Editing an antibody Fv against an Hpt domain-containing protein

The surface this binder covers is mostly helical, with hydrophobic side chains lying among polar and charged ones. It belongs to an Hpt domain-containing protein from a Betaproteobacteria bacterium. All structures and binding effects here are computed rather than measured, so they may be mistaken.

Target sequence: MLLDRELIAEIRRIEQATGRDDLFSGFVRSLERSLAGFGTAFSDYIARGDTSAAARAAHTLKGGCRQLGAQALGDLFADIERWAKAGDYAEAKRAFDGGAGLITQSLEELKRA

Starting antibody Fv: VH: EVQLVESGGGLIQPGGSLRLSCVVSGFTGVPADISWIRQAPGKGLEWVSVIDDDGGTYYADSVKGRFTISRDSSQNTLYLQMNSLRAEDTAVYYCAREEFASTAWGQGTLVTVSS VL: DIQMTQSPSPLSASVGDRVTITCQASQDISDNLNWYQQKPGKAPKLLIHDASYLAAGVPSRFSGSGSGTDFTFTISSLQPEDIATYYCQQDYSIPLTFGGGTKVEIK

Computed backbone of the complex, before any changes:
Amino acid sequence: MLLDRELIAEIRRIEQATGRDDLFSGFVRSLERSLAGFGTAFSDYIARGDTSAAARAAHTLKGGCRQLGAQALGDLFADIERWAKAGDYAEAKRAFDGGAGLITQSLEELKRA
Amino acid sequence: EVQLVESGGGLIQPGGSLRLSCVVSGFTGVPADISWIRQAPGKGLEWVSVIDDDGGTYYADSVKGRFTISRDSSQNTLYLQMNSLRAEDTAVYYCAREEFASTAWGQGTLVTVSS
Amino acid sequence: DIQMTQSPSPLSASVGDRVTITCQASQDISDNLNWYQQKPGKAPKLLIHDASYLAAGVPSRFSGSGSGTDFTFTISSLQPEDIATYYCQQDYSIPLTFGGGTKVEIK
Repeated sequence: MLLDRELIAEIRRIEQATGRDDLFSGFVRSLERSLAGFGTAFSDYIARGDTSAAARAAHTLKGGCRQLGAQALGDLFADIERWAKAGDYAEAKRAFDGGAGLITQSLEELKRA
Repeated sequence: EVQLVESGGGLIQPGGSLRLSCVVSGFTGVPADISWIRQAPGKGLEWVSVIDDDGGTYYADSVKGRFTISRDSSQNTLYLQMNSLRAEDTAVYYCAREEFASTAWGQGTLVTVSS
Repeated sequence: DIQMTQSPSPLSASVGDRVTITCQASQDISDNLNWYQQKPGKAPKLLIHDASYLAAGVPSRFSGSGSGTDFTFTISSLQPEDIATYYCQQDYSIPLTFGGGTKVEIK
């Protein structure tokens, strides 16, 4: 399931209750920027041998995706985090590169949600 | 809305132990990181520990080996086990949970480590 | 560890003034920078996340900007209820670290 529609509906109820119409869209823009920068940031951490920072970068995207209802994308970054923690950076990078379509589709769906 | 309530603070001598609790209630169906942050009297905020949504635990260097973060199987109560307490551990201890577009914080519980 | 340096501290301003607080990270942290408000005796409250996005229920007079190492927090028109200490905090890497705080007072 690409998106958790029930979770997104809950987030929209929170927006309505607070009188805001830009909370969800603001998070989506932040997630989009973080996704766009992930490949470069991850490669830099690997080059420095900073396993903790590499795993943390994936962890942050996993959390952001899941809290916005992007469950499939969250699962992708959960896999990337696990590979980074294990030091298997080749598998982590392969997973990220192979997820380009998922990233694009998930962002398109989030923007319409 | 998510609510957090810390408890377990008190006065303890150096070298002693305390266990803090953080009870989480409200909208908690989404996995989230939950942190302990402390603030010494009159000082700034210092991150202490986090337990992430898959159970990974991380610690500030100042508490590593002495403090242990955990949660019960229901995931609605978090603990901070504090061993080998020192005077510099004196602080108000807050728990905080990442929420959509916000962070939920408890009211804090005071730990005083003094002879 | 990533060091976070805030300035000014402290800060005095009049009601209605534009207040600007800066935060500098010791390394590139992208936009992974949060701003907190803390009033005496209370828990901190998140105002800005990811450098520039307002948290739920936060008035629009608060704003943030920046990326990389240099970040700015602004109150466009200071109100009496804005008396507080403001902290920046990076969540780019563990250990998570806070700036030293900026106490804002009304003169």

Binder residues carry HC for the heavy chain or LC for the light chain, and all others are the target's. Numbering runs sequentially along each chain, without an antibody numbering scheme. Each step edits the parent sequence, meaning the best design so far.

The first step is HC F100->N/LC D31->N. HC F100, in CDR-H3, rests against target F27 and L68, while LC D31, in CDR-L1, grazes R33. Is binding better after these edits, or not? It is predicted to be worse, and the parent sequence stays. The variant has no reliable modelled placement. Losing an aromatic ring from a hydrophobic patch is a plausible cause, but this step cannot separate the two edits.

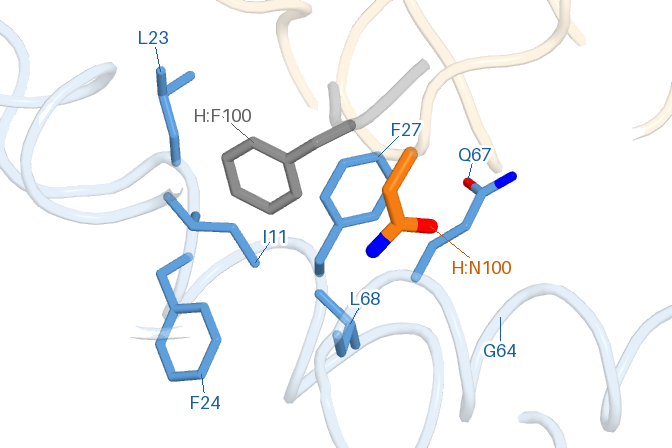
HC F100->N, laid onto the earlier design's pose, with the old side chain gray, the new one orange, and target I11, L23, F24, F27, G64, Q67 and L68 blue. Only one of the repeated predictions is pictured each time, with dashes for its possible hydrogen bonds; the description keeps to bonds found in a majority of the models.

HC V30, in CDR-H1, lies against target L7 and Q67, and LC Y92, in CDR-L3, against Y45. How does HC V30->L/LC Y92->R change binding? It erodes predicted binding and is dropped. The new contacts are uncertain. The larger leucine may crowd its site, or the charged, flexible arginine may be a poor substitute for a ring beside Y45.

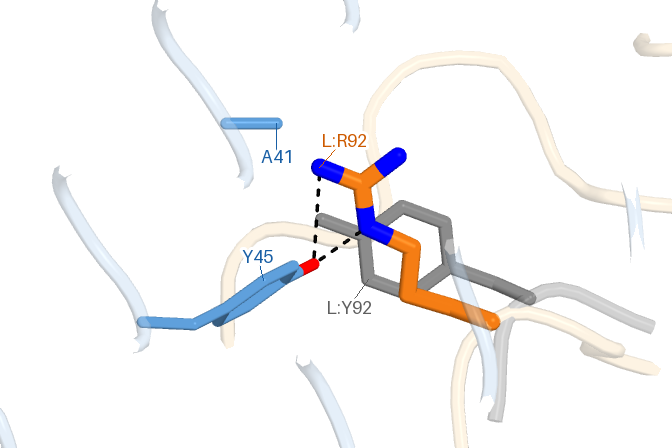
LC Y92->R beside target A41 and Y45.

LC S30, in CDR-L1, has no lasting contact with the target. Is LC S30->N any cause for concern? No, it is predicted to leave binding alone, and the parent sequence keeps serine. The slightly longer asparagine just reaches target Y45, probably too lightly to matter.

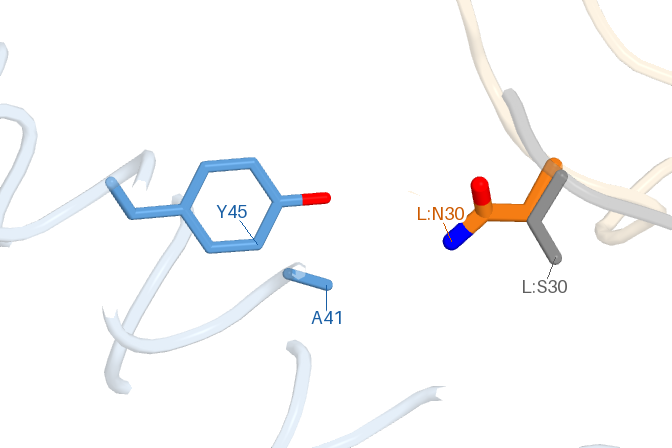
LC S30->N with target A41 and Y45.

In CDR-L3, LC Y92 leans on target Y45 and LC S93 brushes R56. Is LC Y92->P/LC S93->R worth synthesizing for tighter binding? Probably not, since computed binding looks about the same, and neither edit is kept. The proline only skims Y45, S52, A53 and R56. The arginine forms a salt bridge with D50 and rests on A53, but also approaches the positive R48. Gains and losses may cancel.

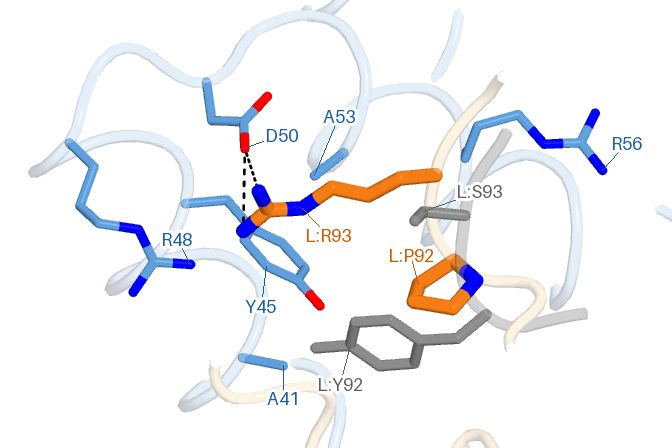
LC Y92->P/LC S93->R among target A41, Y45, R48, D50, A53 and R56.

HC D33, in CDR-H1, sits against target H59 and hydrogen-bonds to it, while LC D31 lightly touches R33. How does HC D33->I/LC D31->E fare against the parent sequence? It fares worse in the prediction and is set aside, with no dependable bound structure. Isoleucine's side chain cannot hydrogen-bond to histidine, which may explain the loss, though the light-chain edit could contribute.

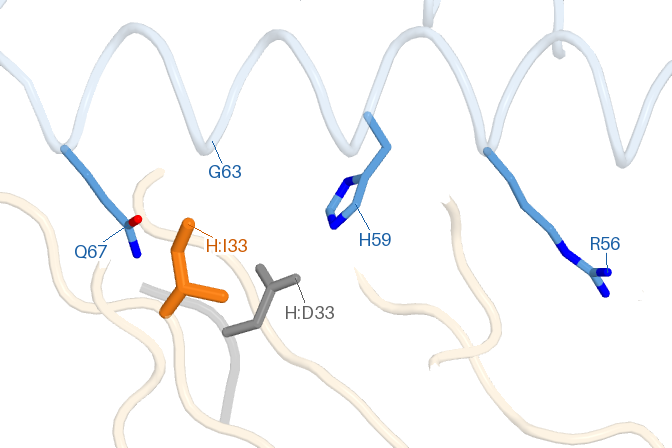
HC D33->I near target R56, H59, G63 and Q67.

The next step is HC F100->N alone, at the residue that meets target F27 and L68. Is it affinity-enhancing, affinity-reducing or affinity-neutral? It is predicted to be affinity-reducing, so phenylalanine stays. Again the binder cannot be placed with confidence, and this time a single edit is responsible. A small polar amide probably cannot cover the hydrophobic surface that the ring buries.

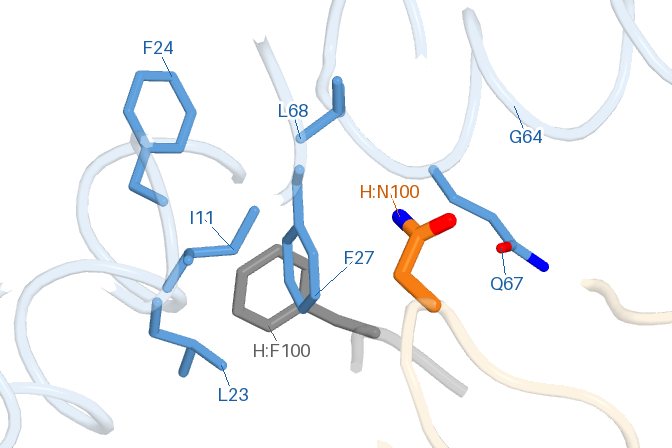
HC F100->N amid target I11, L23, F24, F27, G64, Q67 and L68.

The neighbouring CDR-H3 residue, HC A101, also touches target F27. Does HC A101->N make binding better, or not? Better, the prediction says, and the edit enters the parent sequence. The asparagine hydrogen-bonds to target S30, and elsewhere LC D91 gains a salt bridge with R56. This position seems to lie at the rim of the hydrophobic patch, where an amide can find a polar partner.

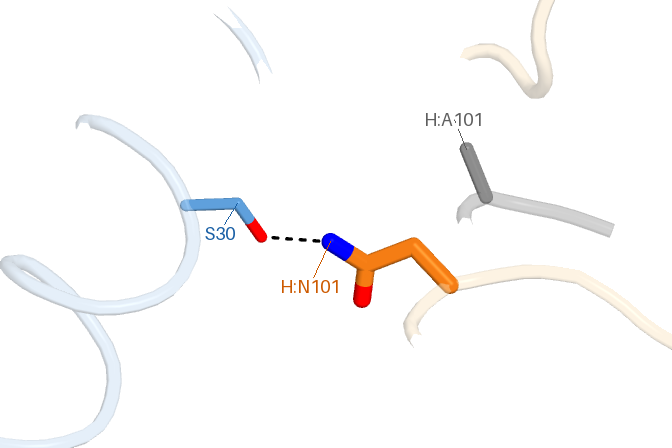
HC A101->N with target S30, the old binder laid onto the new pose.

HC D52, in CDR-H2, contacts target H59 and forms a salt bridge with K85, close to the negative E81. LC A55, in CDR-L2, makes no steady contact. What does HC D52->E/LC A55->Q do to binding? It boosts predicted binding greatly, and both edits are carried forward. The glutamate keeps the same partners, and the glutamine has no steady one. LC Y92 gains contact with D50, while HC D54 loses its salt bridge to K62. The longer acid may let the binder settle differently, but the contacts do not explain so large a gain, and neither edit can take sole credit.

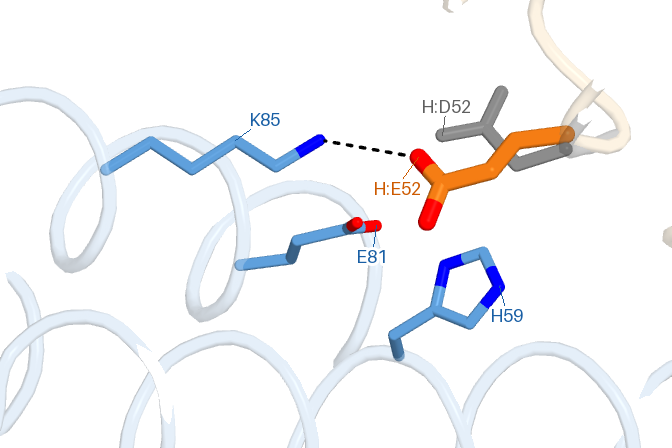
HC D52->E beside target H59, E81 and K85.

HC D33->E lengthens the acid that touches and hydrogen-bonds to target H59. Is this any cause for concern? Yes, binding is predicted to worsen sharply, and aspartate is retained. No trustworthy pose emerges. Since the charge is unchanged, the site probably depends on aspartate's short reach. Its combination of size and polarity would also fit the earlier loss with the isoleucine variant.

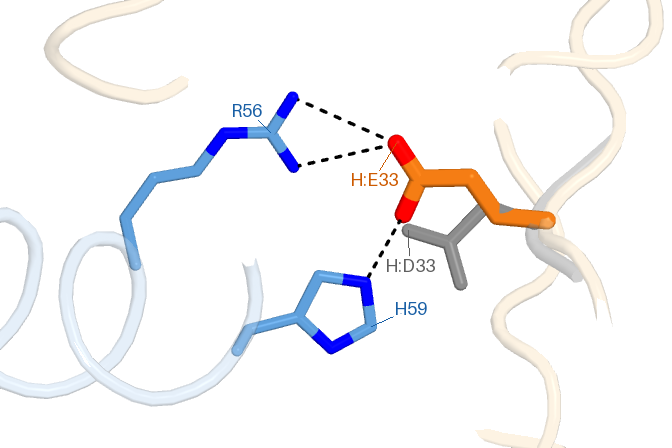
HC D33->E near target R56 and H59.

LC D28, in CDR-L1, lies against target R48, holding it with a salt bridge and a backbone hydrogen bond. LC I94, in CDR-L3, grazes S52 and R56. Is LC D28->E/LC I94->Y worth making for tighter binding? No, it is expected to bind worse, so the parent sequence stands. The glutamate still touches R48 but loses both polar links, while the tyrosine rests on R56 and hydrogen-bonds to it. Also lost are the hydrogen bonds of HC E98 to Q67 and LC N32 to Y45, and the LC D91 salt bridge to R56. Together these losses probably outweigh the new contact.

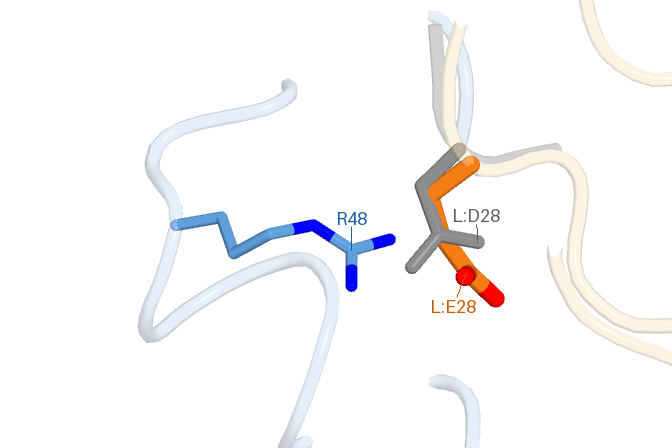
LC D28->E with target R48.

HC R97, in CDR-H3, makes only glancing contact with target Q67. How does HC R97->Y compare with the parent sequence? Its predicted binding is far worse, and it is discarded. The tyrosine finds no steady target partner. HC N101 gains contact with target F27, but HC E98 loses its backbone hydrogen bond to Q67 and LC D91 its salt bridge to R56. The arginine may support the loop's shape, which would make it important despite touching so little.

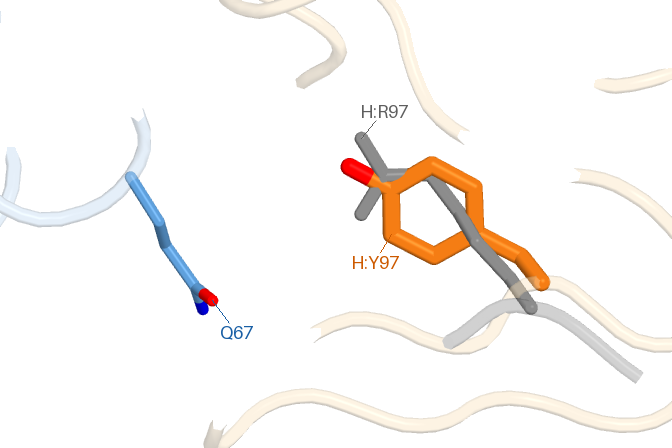
HC R97->Y near target Q67.

LC Y92 now nestles against target Y45, D50 and A53 and hydrogen-bonds to R48 and D50. Does LC Y92->D enhance affinity, reduce it or leave it unchanged? It strongly reduces predicted affinity, so tyrosine remains. The bound arrangement becomes uncertain. Aspartate removes the broad ring and probably brings a negative charge near D50. The earlier proline variant also lacks the ring yet holds level, perhaps because proline is uncharged and LC R93 compensates.

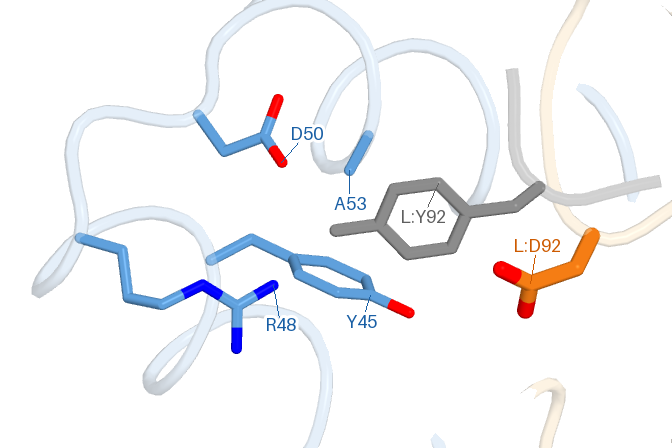
LC Y92->D among target Y45, R48, D50 and A53.

Next door, LC S93 just brushes target S52 and R56. Is binding better after LC S93->K, or not? Yes, it is predicted to be better, and lysine joins the parent sequence. It lies along D50 and S52 and forms a salt bridge with D50, while LC L96 gains contact with R56. A long positive side chain seems to suit this acidic loop residue, which arginine also reaches from the same position.

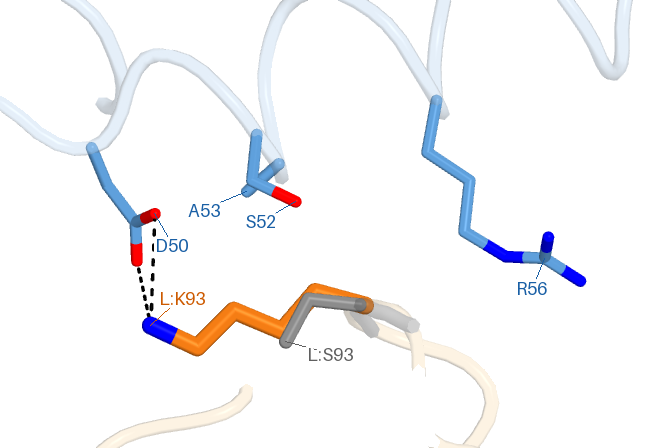
LC S93->K with target D50, S52, A53 and R56.

HC I34, in CDR-H1, has no persistent target contact, and LC I94 skims S52 and R56. How does HC I34->M/LC I94->Y affect binding? It leaves computed binding much as it is, and neither edit is adopted. The methionine has no steady contact either, while the tyrosine lies against R56 and hydrogen-bonds to it. LC Q27 gains a hydrogen bond to D50, but LC K93 loses its packing against S52, so the changes may amount to an even trade.

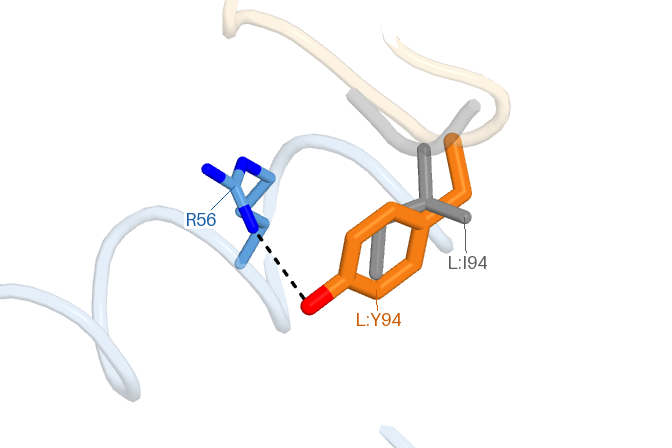
LC I94->Y beside target R56.

LC I94->Y now comes alone, replacing the same light touch on target S52 and R56. Is there reason to worry about it? No, modelled binding is about the same, and the parent sequence is unchanged. The tyrosine again packs and hydrogen-bonds with R56, and LC K93 reaches A53, but LC D91 loses its salt bridge. R56 may simply be exchanging partners. This points to LC D28->E as the likelier cause of the earlier paired loss, although that step has a different parent sequence.

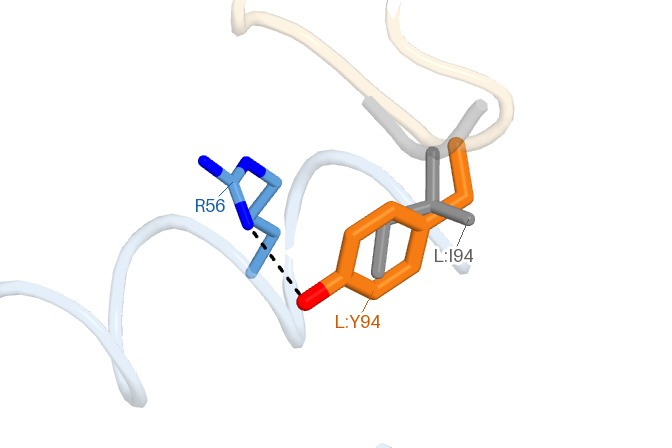
The single edit LC I94->Y with target R56.

LC Y53, in CDR-L2, rests on target R33, and LC L96, in CDR-L3, on R56. Is LC Y53->E/LC L96->Q affinity-enhancing, affinity-reducing or affinity-neutral? It is predicted to be strongly affinity-reducing and is not kept. Both new side chains only graze their arginines, and LC K93 no longer packs against D50 or S52. Arginine offers a hydrocarbon stem and a flat face as well as a charge, so a ring or a leucine may suit these sites better than polar replacements. Each edit's share of the loss is unknown.

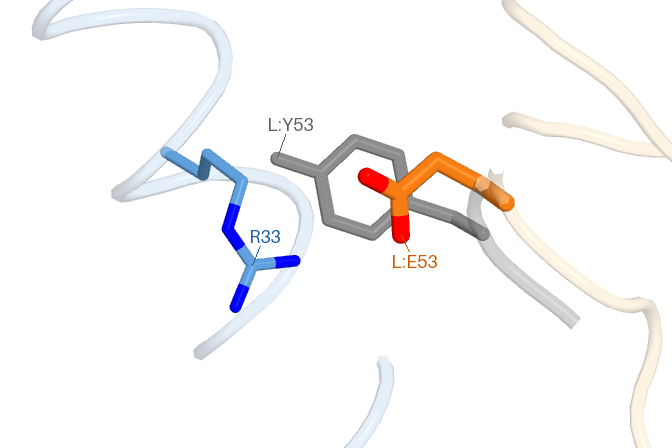
LC Y53->E next to target R33.

In the current parent sequence, LC S30 sits against target Y45. Is LC S30->N an improvement in this setting, or not? It is not, as predicted binding is about unchanged, and serine stays. Asparagine keeps the contact and adds a hydrogen bond to Y45, which may do little more than replace one with water.

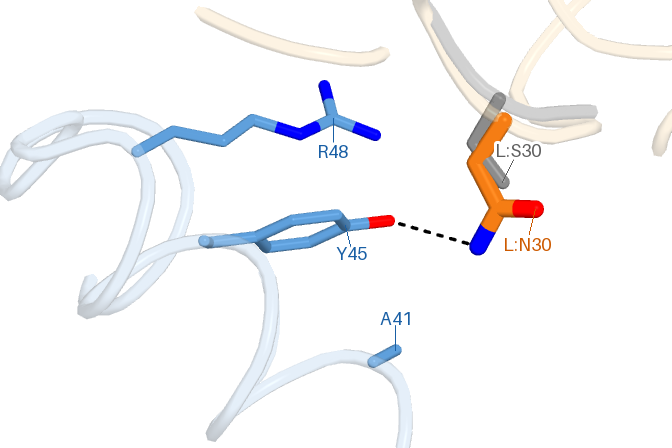
LC S30->N near target A41, Y45 and R48.

The best design carries HC D52->E/HC A101->N/LC A55->Q/LC S93->K. It is predicted to bind far better than the start, and its interface is modelled with confidence.

Final sequence: VH: EVQLVESGGGLIQPGGSLRLSCVVSGFTGVPADISWIRQAPGKGLEWVSVIEDDGGTYYADSVKGRFTISRDSSQNTLYLQMNSLRAEDTAVYYCAREEFNSTAWGQGTLVTVSS VL: DIQMTQSPSPLSASVGDRVTITCQASQDISDNLNWYQQKPGKAPKLLIHDASYLQAGVPSRFSGSGSGTDFTFTISSLQPEDIATYYCQQDYKIPLTFGGGTKVEIK

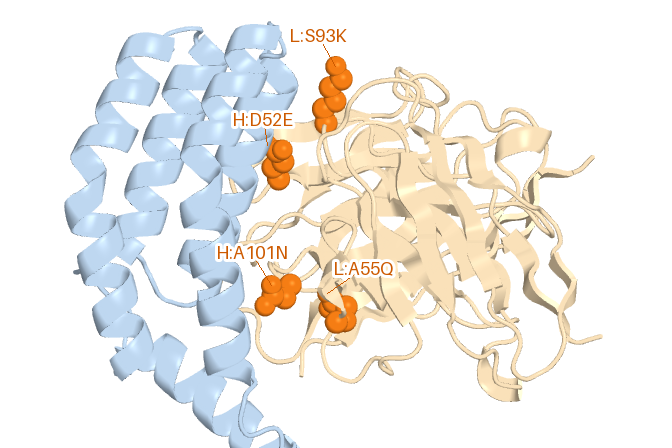
The whole final complex, with the target pale blue, the binder pale orange and the side chains that differ from the start as orange spheres.

On the heavy chain, the predictions favor a hydrophobic ring at HC F100, which ends up against target S30, L31 and G64, and an amide at HC N101 to hydrogen-bond to target S30. They favor a short acid at HC D33 facing H59, and keeping arginine at HC R97. The acids HC E52 and HC D53 pair with K85 and K62, though the benefit of HC E52 is seen only together with LC Q55. HC F27 and HC V30 cover the area around L7, but neither is tested alone.

On the light chain, they favor tyrosine at LC Y92 beside Y45, a positive side chain at LC K93 for D50, and probably the short acid LC D28 for R48, with LC Y53 and LC L96 lying against R33 and R56.

The predictions argue against trading these packing residues for acids or amides, and against assuming that aspartate and glutamate are interchangeable. An extra hydrogen bond is not enough by itself, since those from LC N30 and LC Y94 leave predicted binding about where it is.